Designing a minibinder against a Paenibacillus Nudix hydrolase domain

How does a small protein grip a strand edge and the proline-rich loop beside it? That is the chemical problem at this site on a Nudix hydrolase domain-containing protein from Paenibacillus. Exposed backbone offers hydrogen bonds, prolines offer nonpolar surface, and acidic and basic side chains lie close together, so a partner has to negotiate shape and charge at once.

The target sequence: MPENKLIGAAAILLNEEGHVLVVKHSYGRNNWDLPGGKAEANESARETAEREVFEETGLTVKAGKLTGIYYDPQFDMHHFVFIASVTAGQALPAPSSPEILECRFCPIGELPRPMSDFTYNRIMDAVQGSQELFHMIGPRQWLD

The starting binder, 68 residues long: MKEYKGFEYEIRIQKKGEEVVGILQVRKVGSSSSTYARRVAKPATPEAEKEVRKALEKVLEEVIASRQ

Computed backbone of the complex, before any changes:
């Protein structure tokens, strides 16, 4: 059978003060990350980001501008990152799956730890801008 | 939502299978930027709901203290 590459997607969700939504995982290093996950069958990367935000935080969002694509050779996976916005009338975010312990909006200068350099760079690329859309990523370097 | 020390919060607790799951949501009154949410789950024992609520109330106090 032909080898299939994996697609992941994540959302940069900023509130009115420019704080970013991050989620703390219940597994691994219990690290903070962007809401996101693997694409399912017949699902675009945009739909993946929207679905994962809802599943993990209960917020309904619309994925907009693509801010970067990150290839991780360790998992043979391309990660797509989108700016997202909450649809009108949304409630507060809540950890809506067992994989998520906490969620919060954080100021960009006060991102919580532990967090991987991969997650940090995706946030900074989206917020500060990047001339390059496509990135190769290496093994995670941890900000603890 | 209830109001406490300048914050709005809600604690919701329900049994899900073999667990009791609680969700705390917190927001500073009048702000969308000071949001925090926490999930706690414990095995479904007779005391689980009380334990989950107490744990989330402790988290609420910690969150409020960190933002004063």
């Amino acid at each position: 059978m032909p080898e299939n590459k994996l697609i992941g997607a994540a959302a940069i969700l900023l509130n009115e003060e420019g704080h970013v939504l991050v989620v703390k995982h219940s597994y691994g290093r219990n690290n903070w990350d962007l809401p996101g996950g693997k694409a399912e069958a017949n699902e675009s990367a945009r739909e993946t980001a929207e679905r994962e935000v809802f599943e993990e935080t209960g917020l309904t969002v619309k994925a907009g501008k693509l801010t970067g694509i990150y290839y991780d050779p360790q998992f043979d996976m391309h990660h797509f990152v989108f700016i997202a916005s909450v649809t009108a009338g949304q409630a507060l975010p809540a950890p809506s799956s067992p994989e998520i312990l906490e969620c919060r909006f954080c100021p960009i200068g006060e991102l919580p730890r532990p967090m991987s350099d991969f997650t940090y760079n995706r946030i900074m690329d989206a917020v500060q801008g990047s001339q390059e859309l496509f990135h190769m990523i290496g093994p995670r370097q941890w900000l603890d | 939502m209830k109001e406490y020390k300048g914050f709005e919060y809600e604690i919701r607790i329900q049994k899900k299978g073999e667990e009791v799951v609680g969700i705390l949501q917190v927001r500073k009154v009048g702000s969308s930027s000071s949001t925090y949410a926490r999930r706690v789950a414990k095995p479904a024992t007779p005391e689980a709901e009380k334990e989950v609520r107490k744990a989330l109330e402790k988290v609420l106090e910690e969150v409020i203290a960190s933002r004063q």

Every structure here is computed, and every effect on binding comes from a calculation rather than an experiment. In the starting model, the binder's fourth strand pairs with the target's backbone at L101 and C103. Its third strand faces the target loop from L92 to P95, and its helix passes near target R104. Each design makes one or more swaps in the best design so far and is compared with it.

1. We begin with R to Y at position 38, on the fourth strand, where the arginine lies against target E102 and forms a salt bridge with it. Swapped into the starting design, tyrosine is predicted to impair binding severely. The model no longer finds a convincing way to dock the binder. A neutral ring cannot replace an ion pair, which is the likely trouble, and R38 stays.

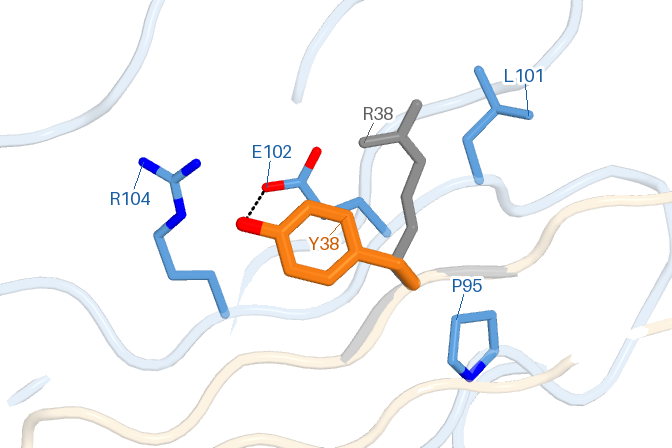
R to Y at position 38 near target P95, L101, E102 and R104, with the old side chain in gray, the new one in orange and target residues in blue. Only one of the repeated predictions is pictured each time, with dashes for its possible hydrogen bonds; the discussion ignores those that don't recur across predictions.

2. This design combines Q to K at position 25, R to E at position 38 and R to Q at position 67. Binder Q25, on the third strand, hydrogen-bonds to the backbone of target L92 and P93; R38 pairs with target E102; and R67, on the helix, sits near the like charge of target R104. Together the swaps seem to hurt predicted binding badly, leaving no reliable complex. An acid facing E102 is a natural suspect, but the blame cannot be divided, and all three are dropped.

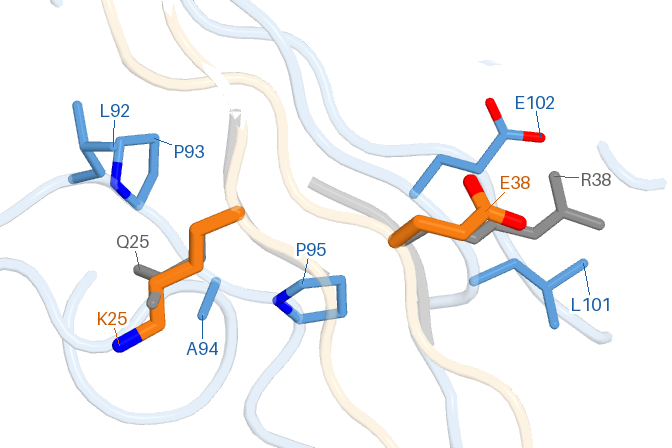
Q to K at position 25 and R to E at position 38, laid onto the earlier pose, with target L92 to P95, L101 and E102.

3. Next is T to Y at position 35, a fourth-strand threonine that touches only target L92. With tyrosine adopted, the target is expected to be held more tightly. Y35 rests against target L92, P93 and F105, hydrogen-bonds to the P93 backbone and pairs its own backbone with that of F105. Binder Q25 gives up its contacts with target L92 and A94, but a ring that spans loop and strand apparently more than compensates. This becomes the best design so far.

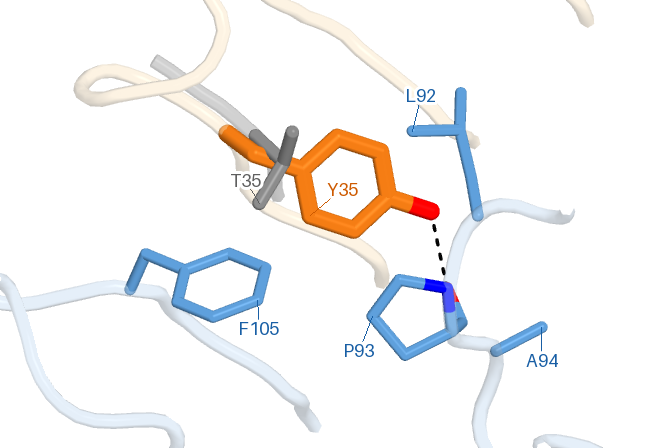
T to Y at position 35, with target L92, P93, A94 and F105.

4. I to V at position 23 trims a third-strand residue that leans on target P95. This is probably a neutral change for computed binding. Valine only grazes target A94 and P95, while binder Q25 regains target A94 and binder S33 adds a backbone hydrogen bond to target E17. The small losses and gains may cancel, and I23 stays.

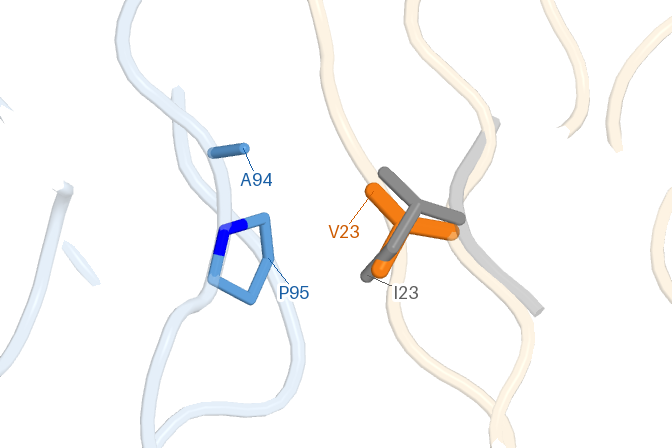
I to V at position 23, with target A94 and P95.

5. Y to L at position 36 replaces a fourth-strand tyrosine that hydrogen-bonds to target E102 and lies against both E102 and R104. The predicted verdict is a gain. Leucine keeps only the R104 contact, while binder A37 shifts from target P95 to A94 and binder R39 loses touch with target S97. A smaller nonpolar side chain may let the strand settle more comfortably, even at the cost of a hydrogen bond. L36 is carried forward.

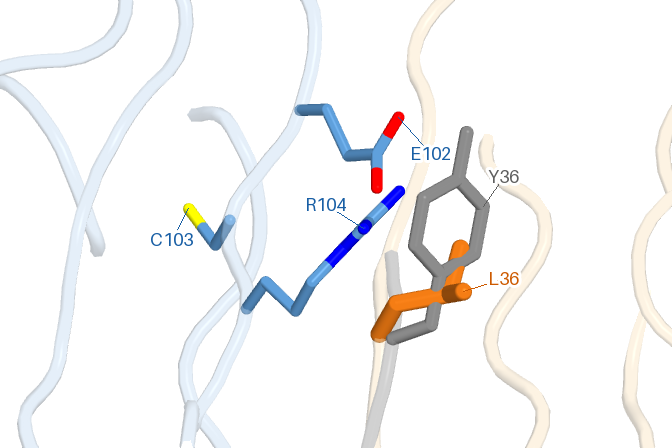
Y to L at position 36, with target E102, C103 and R104.

6. Q to E at position 14 adds a charge on the second strand, where the glutamine has no lasting contact with the target. After the swap, modelled binding is essentially unaltered. The glutamate finds no partner either, so it is probably too remote to matter. Q14 remains.

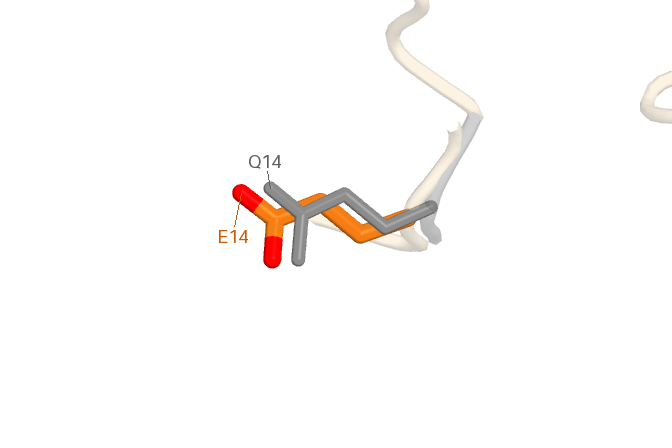
Q to E at position 14, with no target residue close enough to draw.

7. Q to D at position 25 changes a glutamine that by now only brushes target L92, P93 and A94. In the best design so far, aspartate is predicted to impair binding sharply, and no dependable docked structure emerges. Such light contacts hardly explain so large a loss. One possibility is that a charge is costly to bury against this nonpolar loop, which would also fit the lysine in design 2. Q25 is kept.

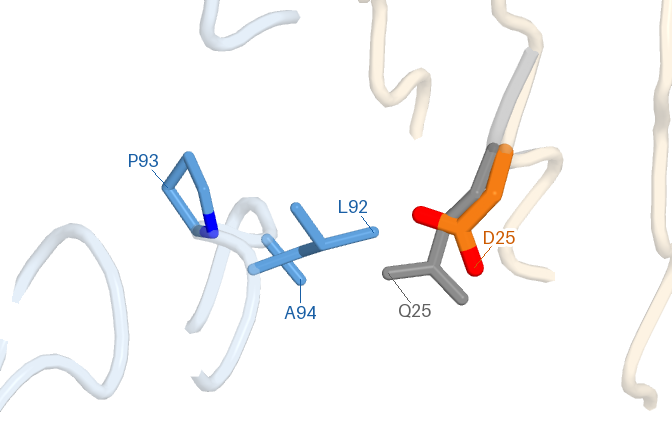
Q to D at position 25, with target L92, P93 and A94.

8. R to E at position 38 now appears alone, reversing the charge of an arginine that pairs with target E102 and also lies near target R104. The swap seems to hurt badly in the prediction, which cannot place the binder with any confidence. Glutamate might have suited R104, but it presumably meets repulsion from E102. With both a neutral and an acidic replacement faring so poorly, the salt bridge looks important, and R38 stays.

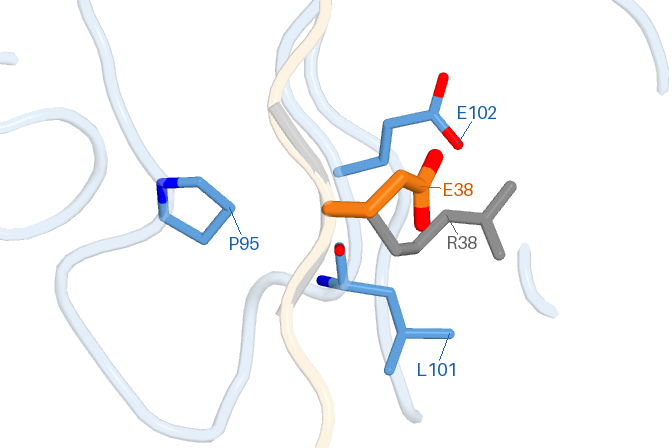
R to E at position 38, laid onto the earlier pose, with target P95, L101 and E102.

9. R to Y at position 67 removes the helix's positive charge near target R104. Should tyrosine be adopted, the target is expected to be held about equally tightly. Y67 makes no steady contact. Any repulsion from the arginine was probably mild, as is common between flexible, exposed side chains, and the swap is not kept.

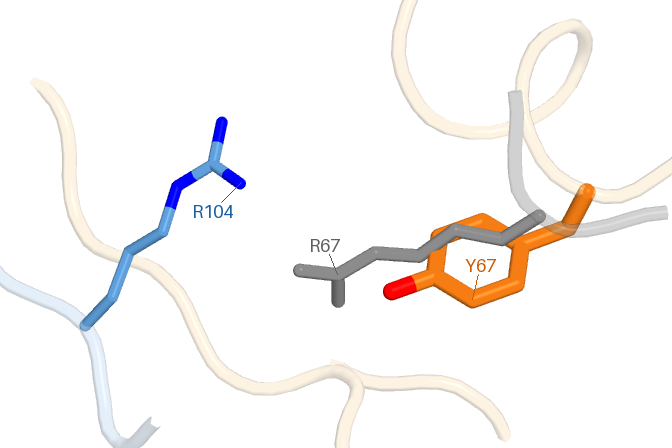
R to Y at position 67, with target R104.

10. S to Y at position 32 enlarges a loop residue that lightly touches target N15, E17 and F105. The model rates this as probably a worse binder. The new ring only skims N15 and E17, and binder Y35 loses both its packing and its backbone bond with target F105. Bulk in this loop may pull the start of the strand away from the target. S32 is retained.

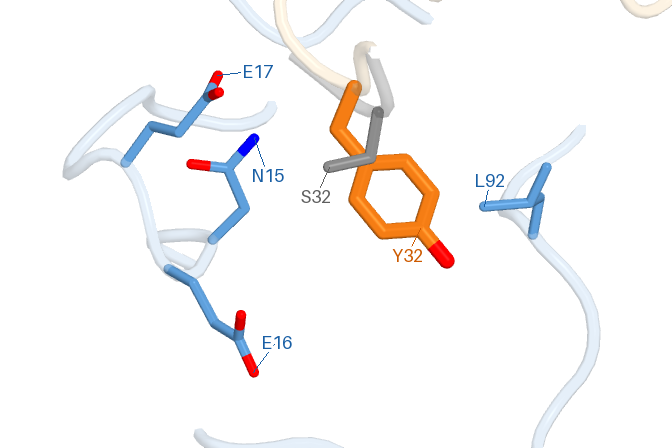
S to Y at position 32, with target N15, E16, E17 and L92.

11. A to L at position 37 alters the middle of the fourth strand, where alanine nestles against target A94 and pairs backbones with target C103. The computed verdict is a heavy loss, with no credible complex. The methyl group faces the target loop at close range, so leucine probably lacks room and would force the paired strands apart. A37 stays.

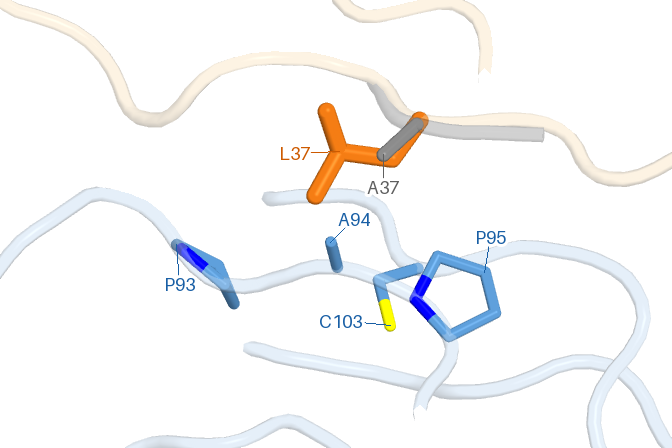
A to L at position 37, laid onto the earlier pose, with target P93, A94, P95 and C103.

12. R to V at position 39 shortens a fourth-strand residue that lies along target P95, P98 and L101 and bonds to the L101 backbone. With valine, predicted binding is greatly reduced, and the docking becomes uncertain. Valine suits strands and could in principle make the same backbone bond, so the side chain is the likelier issue. Arginine's long, flexible stem can drape over prolines that a short, branched group may not reach. R39 is kept.

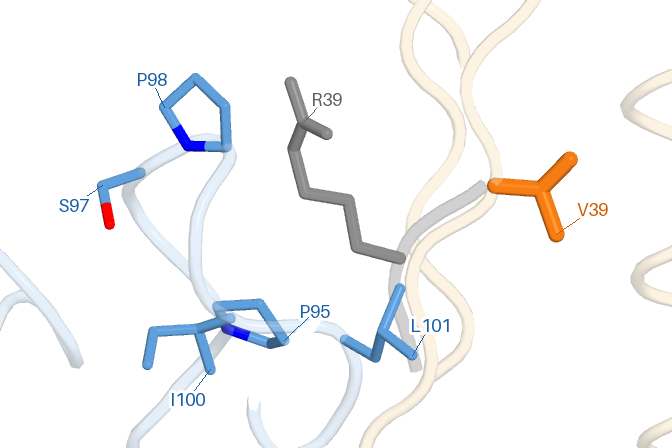
R to V at position 39, laid onto the earlier pose, with target P95, S97, P98, I100 and L101.

13. R to W at position 67 again replaces the arginine near target R104. Swapped in, tryptophan does not appreciably alter predicted binding. Like tyrosine, it finds no stable contact. Elsewhere, binder S32 gains a hydrogen bond to target E17 and binder Y35 loses its backbone bond to target F105. Position 67 looks tolerant, and the best design so far is unchanged.

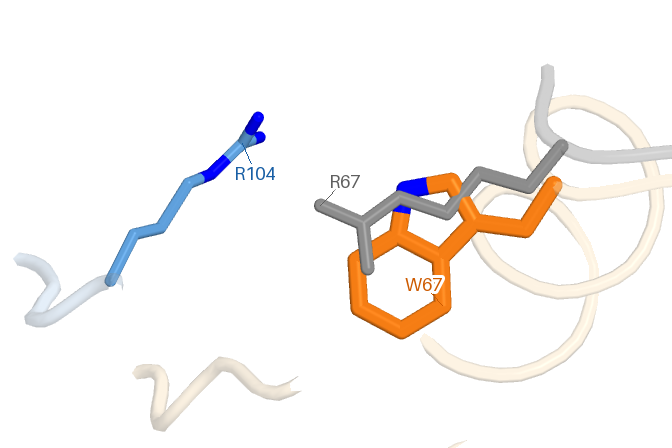
R to W at position 67, with target R104.

14. L to W at position 36 puts a large ring in place of the leucine resting on target R104. This seems to hurt modelled binding. W36 hydrogen-bonds to target E102 and touches both E102 and R104, while binder A37 slides from target A94 back to P95 and binder R39 regains target S97. That recreates the arrangement seen with tyrosine, suggesting that an aromatic here seats the strand less favorably despite its extra contacts. L36 stays.

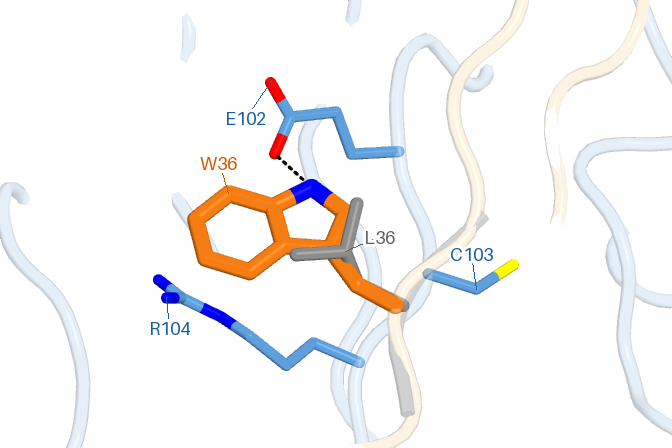
L to W at position 36, with target E102, C103 and R104.

15. Three swaps come together: S to A at position 33, S to E at position 66 and R to F at position 67. In the loop, binder S33 hydrogen-bonds to target E17 and touches target H19; on the helix, S66 has no steady partner and R67 sits near target R104. With the set adopted, the target is predicted to be held more tightly. A33 keeps the H19 contact, while E66 and F67 just brush R104. A more negative helix end plausibly suits that arginine, but no single swap can take the credit. All three are carried forward.

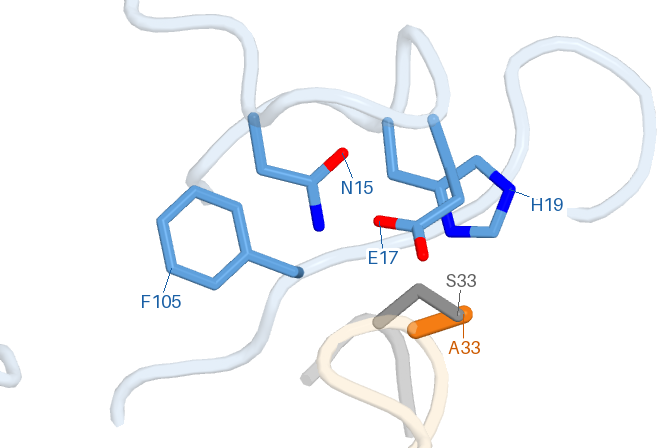
S to A at position 33, with target N15, E17, H19 and F105.

16. V to A at position 63 shrinks a helix residue with no steady target contact. By the calculation, this is probably a better binder. Alanine does not touch the target either, yet binder Q25 now rests on target A94 and binder R27 on target L92, while binder Y35 loses its backbone bond to target F105. The effect is presumably indirect, perhaps a change in how the helix sits against the binder's own sheet. This is the new best design so far.

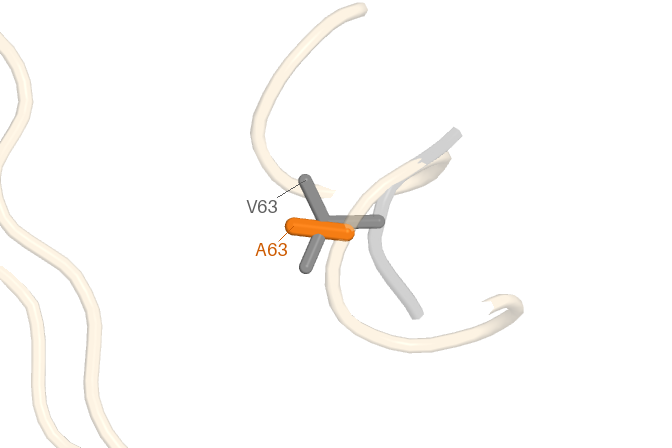
V to A at position 63, with no target residue close enough to draw.

17. R to I at position 39 replaces the arginine that covers target P95 and P98 and pairs backbones with target L101. The predicted verdict is a large loss, without a trustworthy bound structure. Isoleucine is bigger than valine but also branches next to the backbone. Both results suggest that reach and flexibility matter more here than nonpolar character alone, though the lost charge could also contribute. R39 remains.

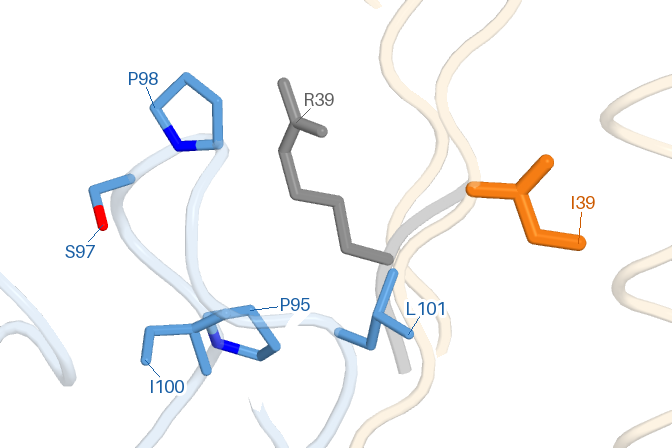
R to I at position 39, laid onto the earlier pose, with target P95, S97, P98, I100 and L101.

18. L to Y at position 36 restores the original residue in place of the leucine touching target R104. Following the swap, computed binding is reduced. Tyrosine again hydrogen-bonds to target E102, binder A37 again moves from target A94 to P95, and binder Q25 bonds to the backbone of target P93. This time binder R38 also loses its salt bridge with E102. The shifted seating shared by both aromatics is the likely cost, perhaps worsened by competition for E102. L36 is kept.

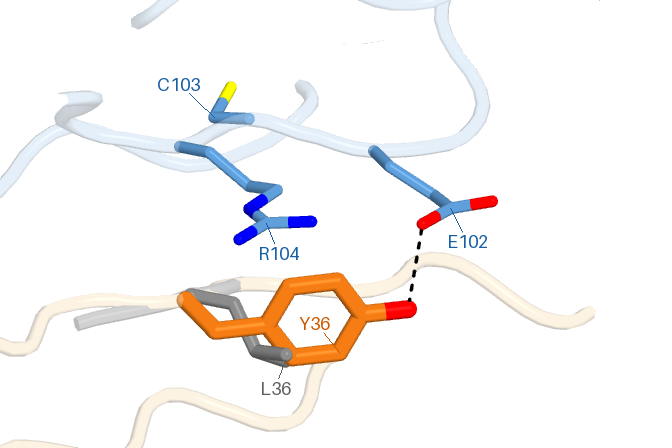
L to Y at position 36, with target E102, C103 and R104.

19. E to Q at position 66 neutralizes a helix glutamate that now forms a salt bridge with target R104. Swapped into the best design so far, glutamine is predicted to weaken binding. It still hydrogen-bonds to R104 and is nearly the same shape, so the negative charge itself appears to be what helps. E66 stays.

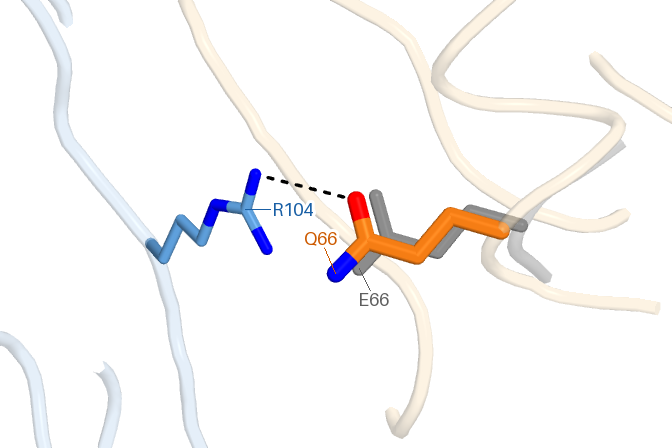
E to Q at position 66, with target R104.

The overall best is design 16, which carries A33, Y35, L36, A63, E66 and F67. It is predicted to bind far better than the start, and its interface is modelled with confidence.

Its sequence: MKEYKGFEYEIRIQKKGEEVVGILQVRKVGSSASYLARRVAKPATPEAEKEVRKALEKVLEEAIAEFQ

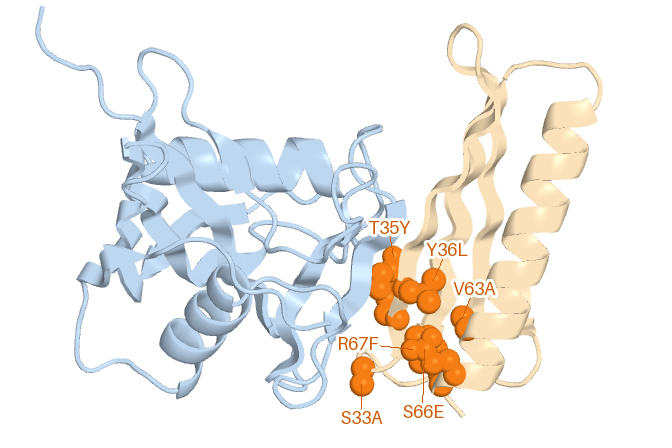
The final complex, with the target in pale blue, the binder in pale orange and side chains that differ from the start as orange spheres.

So what does this target want? The predictions favor a binder strand, positions 35 to 39, that pairs with the target backbone at L101 and C103. Along it, they favor tyrosine at 35 to span target L92, P93 and F105, a modest nonpolar residue at 36 against R104, and a very small one at 37 beside A94. Arginine is preferred at 38 to pair with target E102, and at 39 to lie across P95 and P98. Around that strand, the models favor neutral glutamine at 25, a small residue at 32, alanine at 63 and an acid at 66 facing target R104. Positions 14, 23 and 67 tolerate the single swaps tried.

The predictions argue against aromatics at 32 or 36, bulk at 37, aspartate at 25, valine or isoleucine at 39, and giving up the positive charge at 38. An added hydrogen bond is not enough to make a swap worthwhile here: the favored side chains appear to be those that match the nearby charges and let the strands sit comfortably together.